# Antibody swaps at the surface of a Francisellaceae DUF2442 protein

The starting design was an antibody Fv that sat with both chains against the target, a DUF2442 domain-containing protein from Francisellaceae. All structures and outcomes here were computed from predicted interfaces rather than measured. Numbering is sequential along each chain.

Target: MYWDIKKVNYKQHLKLEVEFVDGLKGDVCFAIDNLRGVFEPLKNTAEFKKFFIGNGHTIVWDCGVDVAPDRLHKDIKNKGVCIL

Starting design: VH: EVQLQESGPSLVKPSQTLSLTCSVTGDSVDVDEWSWIRKFPGNKLEYMGYILYDGETLYHPSLKSRISITRDTSKNQYYLQLNSVTTEDTATYYCARDELRYWGQGTSVTVSS VL: DIVLTQSPATLSVTPGDSVSLSCRASQSVGLLLHWYQQKSHESPRLLIKYTDQLLSGIPSRFSGSGSGTDFTLSINSVETEDFGMYFCQQDKDIPPTFGGGTKLEIK

Folding the sequences together gives this model.
């Protein structure tokens, strides 16, 4: 899909840069107050950095959390950033 | 409840190194970003940099050659070292955490001969 | 560096007035614009993250809006405890920067 994630880079605390297969680039920022439930482990700096691109072309963390790439793409296209 | 307290000298001479300590008490939150911010005379705020629990640092580019932020996790203390100070480094210095959600009381530092 | 310009520099109001404080960025910061309050002899206090996300414990009379380069902090019916300095701050780019502040004072 055009919102498949091609590359993810750590930029700084709670912030990633993503690039999609269609060439769109933008930032994904994690609001600490939204890191609840299954996302709670990402508050830990070491866990936050253990991300990779999974088989579904999504961002996946070692703790088992993933994020849907279609929302990331939509927000970055429309607003220049996705805040999760 | 998390509490932050800055400590260190209130007067430093030009060309010396400014050293400040941020002491942390209470239960920590899961995200451990520790920042230093300063407020100049005239109400101008400057973000100086952070250290993360894993030791990663990020510094203001204009300070990068003279700043060091370090930590001692066994003491729950975070440190600011600013080398080669001038009178332009006169400010109130704050430590803060968790994306600047919790701030210390601030400590006033004057750089004067 | 991204420059944040706050206006007005001083805003004199009577309690009960509603006010808007402006923050303009020299280039787009998307939604990465945050608001702080600092009362006399106190430390800064985070009010709003990411343009419009009100922190827990902040009164609902505070709200934020905007995107890109133009942002507004609104206070509906100012209370006496609201007087002080207000700063905007961006963290889109390194270095993060603050605006010069708006002083909200009693008329």
């Amino acid at each position: 899909m055009y919102w498949d994630i091609k590359k993810v880079n750590y930029k700084q605390h709670l912030k990633l840069e993503v690039e999609f297969v269609d060439g769109l680039k933008g930032d994904v920022c994690f609001a600490i107050d939204n890191l609840r439930g299954v996302f709670e482990p990402l508050k830990n700096t070491a866990e936050f950095k253990k991300f990779f691109i999974g088989n579904g072309h999504t961002i996946v963390w070692d703790c088992g959390v993933d994020v849907a790439p279609d929302r990331l793409h939509k927000d970055i296209k429309n607003k220049g950033v996705c805040i999760l | 409840e998390v509490q932050l307290q800055e400590s260190g000298p209130s007067l430093v001479k030009p060309s010396q190194t400014l050293s400040l300590t941020c002491s942390v008490t209470g239960d920590s939150v899961d995200v451990d970003e520790w920042s230093w911010i300063r407020k100049f005379p005239g109400n101008k705020l400057e973000y100086m940099g952070y250290i993360l629990y894993d030791g990663e640092t990020l510094y203001h580019p204009s300070l990068k050659s003279r700043i060091s932020i370090t930590r001692d996790t066994s003491k729950n203390q975070y440190y600011l070292q600013l080398n080669s100070v001038t009178t332009e480094d006169t400010a109130t210095y704050y430590c803060a955490r968790d994306e600047l959600r919790y701030w210390g009381q601030g400590t006033s530092v004057t750089v004067s001969s | 560096d991204i420059v944040l310009t706050q206006s007005p520099a001083t805003l004199s109001v009577t309690p009960g007035d509603s006010v808007s404080l402006s923050c303009r960025a020299s280039q787009s910061v998307g939604l990465l614009l945050h608001w702080y309050q600092q009362k006399s002899h106190e430390s800064p206090r985070l009010l709003i993250k990411y343009t419009d996300q009100l922190l827990s414990g902040i009164p609902s009379r505070f709200s934020g809006s905007g995107s890109g380069t133009d942002f507004t902090l609104s206070i509906n019916s100012v209370e006496t405890e609201d007087f002080g300095m207000y700063f905007c701050q961006q963290d889109k780019d390194i270095p993060p920067t603050f605006g010069g502040g708006t002083k909200l004072e009693i008329k």

Heavy-chain E33, Y50 and L52 gathered around target H13. Heavy-chain D54 and E56 formed salt bridges with target K49, and heavy-chain R101 with target D33. Light-chain L31, L32 and Y50 covered a largely nonpolar patch comprising target C29, A31, V81 and I83. This design was the initial parent sequence, meaning the best so far, from which mutants were made.

## Heavy-chain D30->E + L52->A + D98->Q + light-chain L32->F

This mutant was expected to be a much weaker binder, and no reliable pose emerged. Alanine shortened a side chain that had rested on target H13 and T45, while phenylalanine added bulk where leucine had met target C29. No individual swap could be blamed.

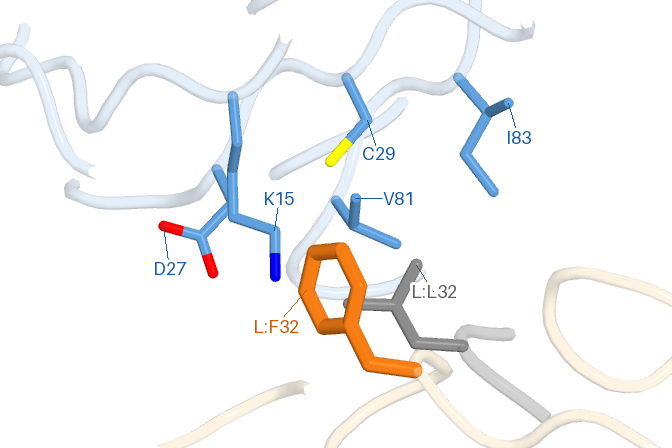
Light-chain L32->F near target K15, D27, C29 and V81, with the old side chain gray, the new one orange and target residues blue. These views use one predicted model apiece and draw its polar contacts as dashes; the text counts only contacts that most of the models share.

## Heavy-chain D30->N + L58->I + light-chain L31->R + K92->R

Computed binding fell sharply, leaving the pose uncertain. Light-chain L31 had lain against target K79, V81 and I83, so arginine may have brought an unwelcome charge to nonpolar surface beside a lysine. The other swaps could also have contributed.

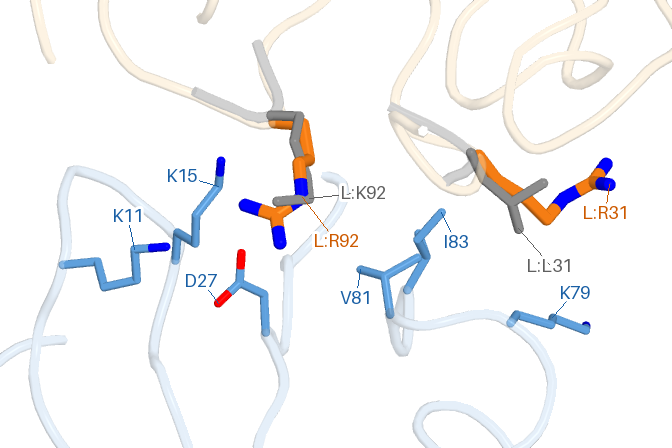
Light-chain L31->R + K92->R, overlaid on the earlier design's pose, near target K15, K79, V81 and I83.

## Heavy-chain L58->I + light-chain L31->F

The pair was predicted to destabilize the complex severely, with no dependable placement. Both swaps kept hydrophobic character, suggesting that shape mattered, either where heavy-chain L58 met target Q12 or where light-chain L31 met target V81 and I83.

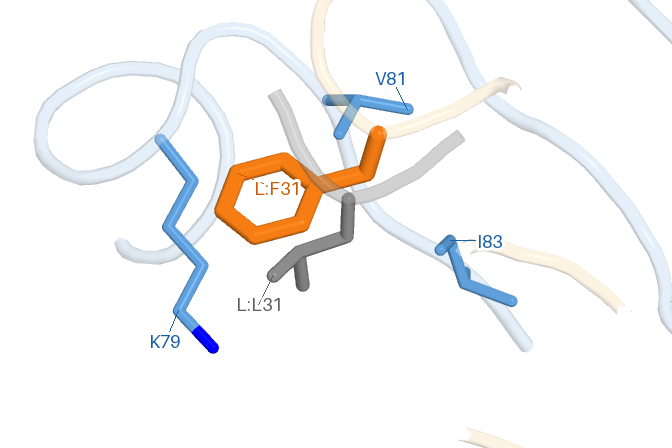
Light-chain L31->F near target K79, V81 and I83.

## Heavy-chain D30->E + D54->E

Lengthening these acids was expected to hurt. Heavy-chain E30 no longer approached the like-charged target E40, but heavy-chain E54 lacked the aspartate's packing on target T45 and salt bridge to K49. Hydrogen bonds to target H13 also disappeared, with little apparent compensation.

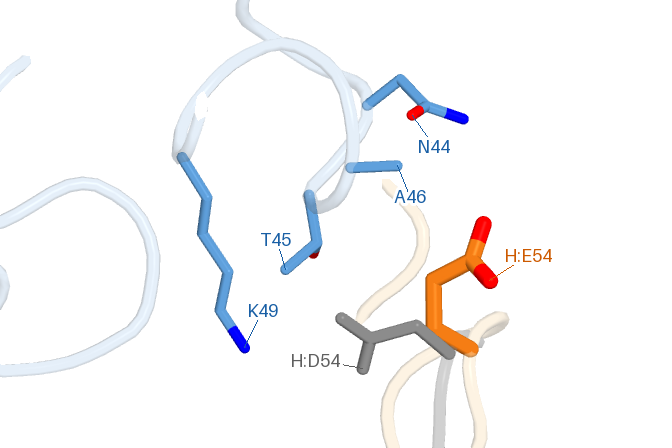
Heavy-chain D54->E near target N44, T45, A46 and K49.

## Heavy-chain D30->E + L52->E + G55->D + R101->Q

Computed binding dropped steeply, and the mutant could not be placed with confidence. Glutamine removed the charge that had paired with target D33, while the added acids crowded an already acidic heavy-chain loop. Either could have been costly.

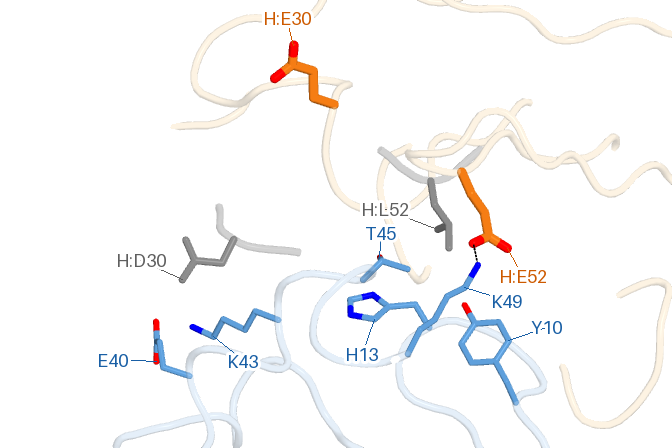
Heavy-chain L52->E + D30->E near target H13, E40, T45 and K49.

## Heavy-chain D30->Q + V31->Y + light-chain Y50->L

A much weaker binder was predicted, without a trustworthy pose. The light-chain Y50 ring had spanned target C29, A31 and I83, which leucine might cover less well. The effect of the heavy-chain swaps was unresolved.

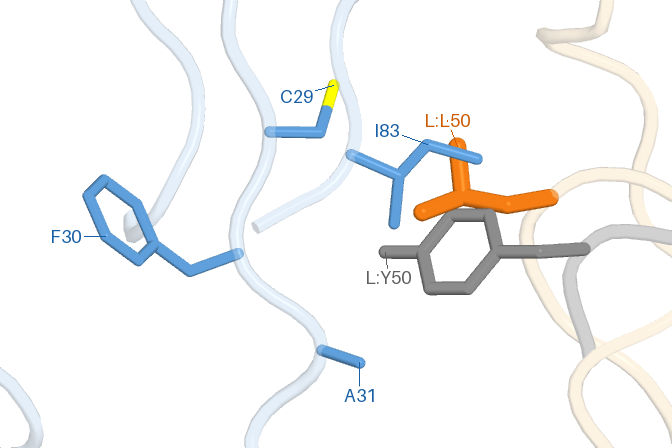
Light-chain Y50->L near target C29, A31 and I83.

## Heavy-chain E33->G + D98->N

These swaps were expected to hurt badly and left the binding mode in doubt. Glycine deleted a side chain that had both packed against and hydrogen-bonded to target H13. That seemed the likelier cause, since heavy-chain D98 had only grazed target I32.

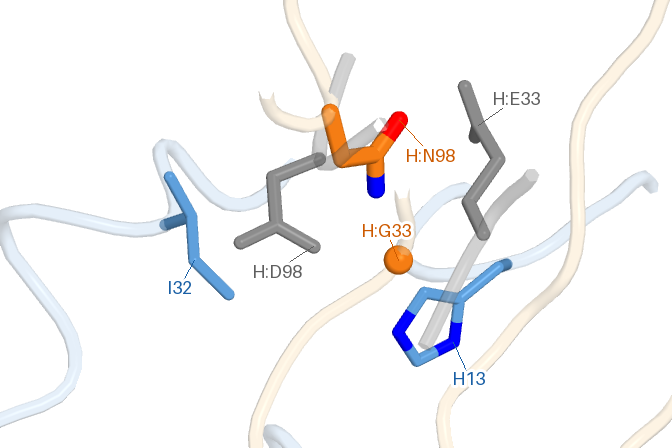
Heavy-chain E33->G + D98->N near target H13 and I32.

## Heavy-chain D30->T + L52->E + light-chain L32->E

Computed binding went down. Heavy-chain E52 traded packing on target H13 and T45 for a salt bridge to K49, and heavy-chain Y50 lost its hold on H13. Light-chain E32 paired with target K15 but also approached D27, whose repulsion may have offset that gain. The starting design remained the parent sequence.

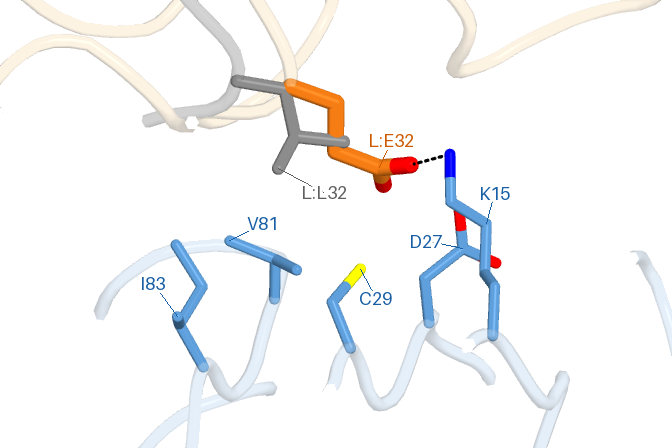
Light-chain L32->E near target K15, D27, C29 and V81.

## Heavy-chain D54->L + light-chain G30->T + L32->Q

This mutant was expected to be a stronger binder and became the parent sequence. Light-chain Q32 hydrogen-bonded to both target K15 and D27 while packing against C29 and V81. A neutral amide can donate and accept hydrogen bonds, which plausibly suited this mixed-charge site better than glutamate.

Light-chain T30 added packing on target G80 and V81, where glycine had offered little. Heavy-chain L54 rested on target A46 and gave up the bridge to K49, and hydrogen bonds to H13 were lost as well. The net gain could not be assigned to one swap.

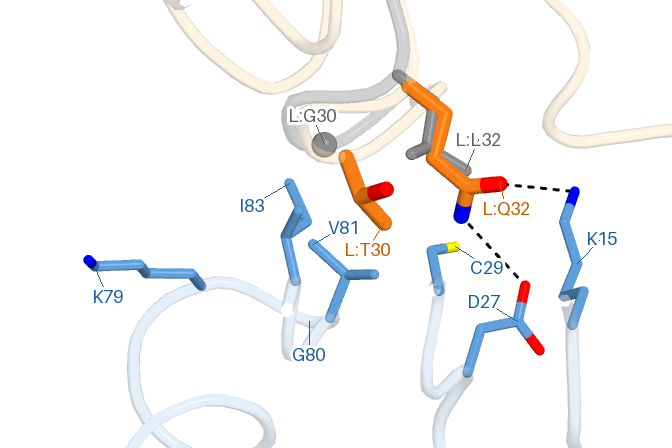
Light-chain L32->Q + G30->T near target K15, D27, C29, G80 and V81.

## Heavy-chain L52->M + E56->L

The swaps were predicted to destabilize the complex greatly, and no convincing pose was found. Leucine could not reproduce the hydrogen bond to target Y10 or the salt bridge to K49 made by heavy-chain E56. Methionine may also have fitted differently against target H13 and T45.

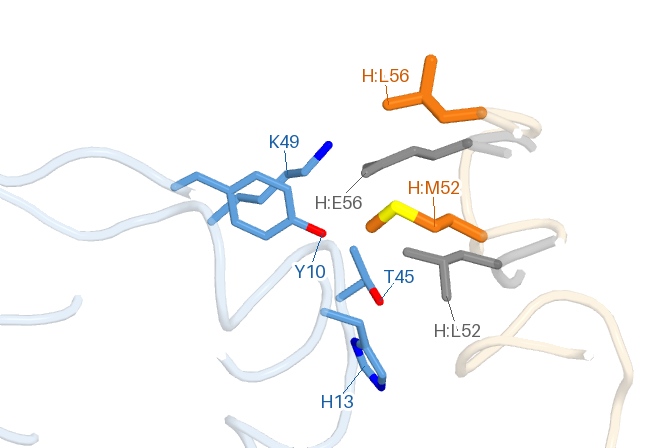
Heavy-chain L52->M + E56->L, superimposed on the earlier design's pose, near target Y10, H13, T45 and K49.

## Heavy-chain R101->D + light-chain L55->Y

This combination was expected to weaken binding. Heavy-chain D101 made no lasting contact where arginine had paired with target D33, and light-chain Y55 only brushed D33, as leucine had. The lost salt bridge was a plausible cause, although contacts around target H13, T45 and A46 also shifted.

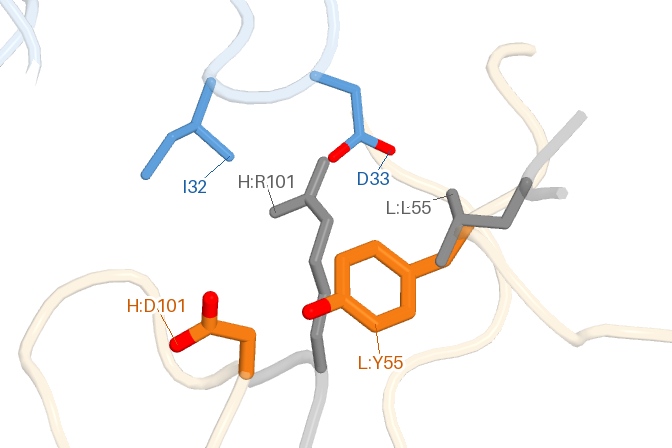
Heavy-chain R101->D + light-chain L55->Y near target I32 and D33.

## Heavy-chain D30->Y + L52->V

Computed binding was essentially unchanged, so the parent sequence was kept. Tyrosine replaced the repulsion from target E40 with packing and still contacted K43, whereas the shorter valine scarcely reached target H13 and T45. The effects may have cancelled.

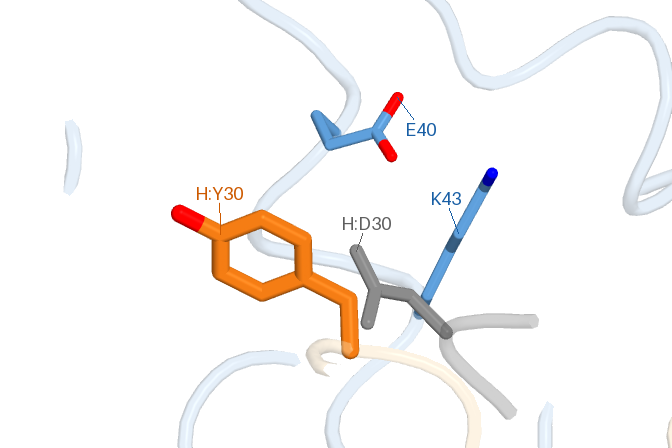
Heavy-chain D30->Y near target E40 and K43.

## Heavy-chain Y50->T + light-chain L31->Y

The mutant was expected to bind far more weakly, and its pose was unreliable. Heavy-chain Y50 by now only skimmed target Q12 and H13. Suspicion therefore fell on light-chain position 31, where tyrosine, like arginine and phenylalanine earlier, may have been too large for the site on target K79, V81 and I83.

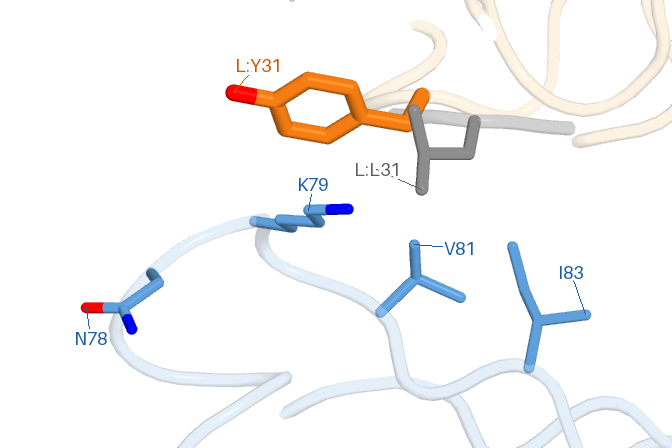
Light-chain L31->Y near target K79, V81 and I83.

## Light-chain T30->V + Y50->V

Computed binding went down heavily, with no credible pose. Valine kept roughly the shape of threonine beside target G80 and V81, but was much smaller than the tyrosine covering target C29, A31 and I83. As with the earlier leucine swap, losing that ring was a likely cause.

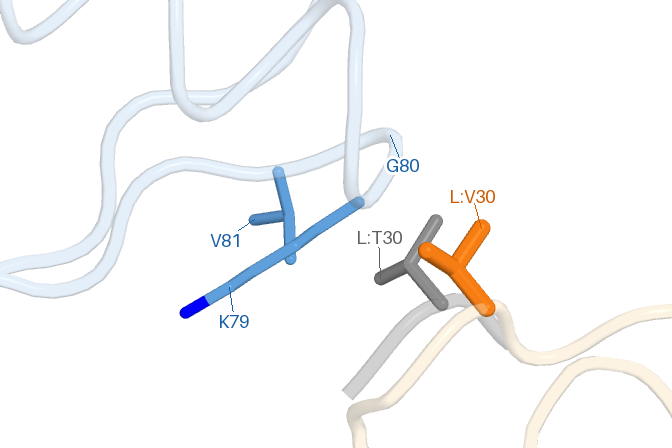
Light-chain T30->V near target K79, G80 and V81.

## Heavy-chain L52->N + E99->Q

These swaps were predicted to stabilize the complex and were carried into the parent sequence. The contacts did not explain why. Heavy-chain N52 lightly touched target Y10 and T45 where leucine had packed on H13 and T45. Heavy-chain Q99 exchanged packing on target I32 for glancing contacts with H13, L14, F30 and I32.

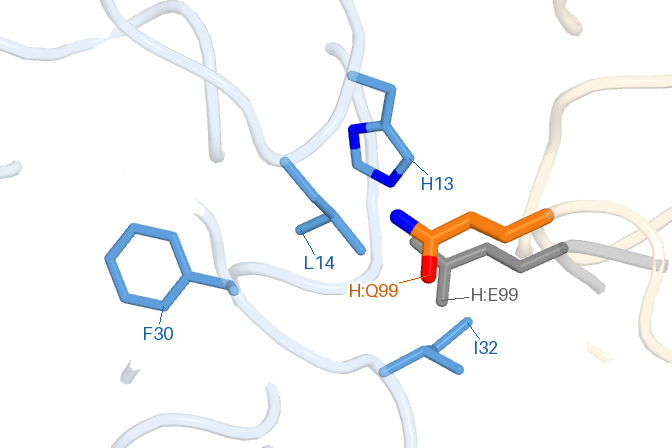
Heavy-chain E99->Q near target H13, L14, F30 and I32.

## Heavy-chain V31->N + D32->G + Y53->F + light-chain D52->S

The swaps were expected to help, and all were retained. Heavy-chain N31 packed on target N44 and hydrogen-bonded to the backbone and side chain of T45, which valine's side chain could not do. Heavy-chain G32 gave up the aspartate's packing on target H13 and T45 but bonded to T45 through its backbone.

Heavy-chain F53 lay against target T45, A46 and K49, where tyrosine had only grazed N44 and A46. Light-chain position 52 stayed out of contact. Elsewhere, light-chain D91 gained a salt bridge to target K15, while heavy-chain E56 lost its bridge to K49. The closer fit around target T45 probably contributed to the gain.

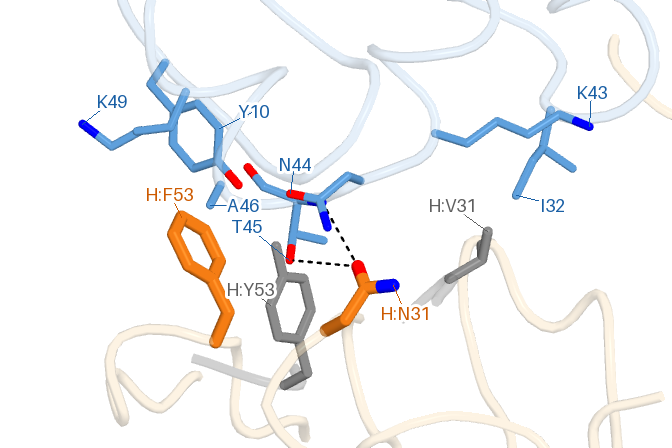
Heavy-chain Y53->F + V31->N near target N44, T45, A46 and K49.

## The final design

The last mutant was the best overall, with a confidently modelled interface and much stronger predicted binding than the start. It carried heavy-chain V31->N + D32->G + L52->N + Y53->F + D54->L + E99->Q and light-chain G30->T + L32->Q + D52->S.

Final design: VH: EVQLQESGPSLVKPSQTLSLTCSVTGDSVDNGEWSWIRKFPGNKLEYMGYINFLGETLYHPSLKSRISITRDTSKNQYYLQLNSVTTEDTATYYCARDQLRYWGQGTSVTVSS VL: DIVLTQSPATLSVTPGDSVSLSCRASQSVTLQLHWYQQKSHESPRLLIKYTSQLLSGIPSRFSGSGSGTDFTLSINSVETEDFGMYFCQQDKDIPPTFGGGTKLEIK

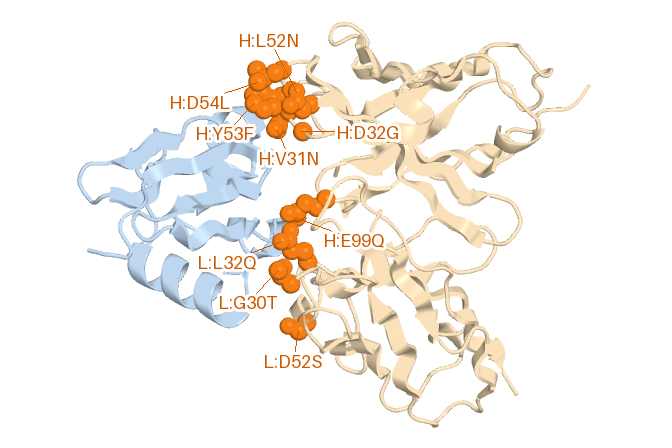
The whole final complex, with the target pale blue, the binder pale orange and side chains differing from the start as orange spheres.

## What the predictions favored

On the light-chain side, the predictions favored T30, L31 and an aromatic Y50 over the target patch from C29 and A31 to V81 and I83. Neutral light-chain Q32 suited the neighbouring target K15 and D27, with light-chain D91 supplying the counter-charge to K15.

On the heavy-chain side, they favored hydrogen bonds from N31 and G32 to target T45, and a nonpolar F53 ring beside target A46. Heavy-chain E33 bonded to target Q12 and H13, Q99 to the backbone of target F30, and positively charged R101 paired with target D33. Salt bridges to target K49 were not required.

Because swaps always came in groups, the cautions were inferences. The predictions argued against larger residues at light-chain 31, aliphatic replacements for light-chain Y50, an acid facing target D27, and removing the heavy-chain E33 side chain or the R101 charge.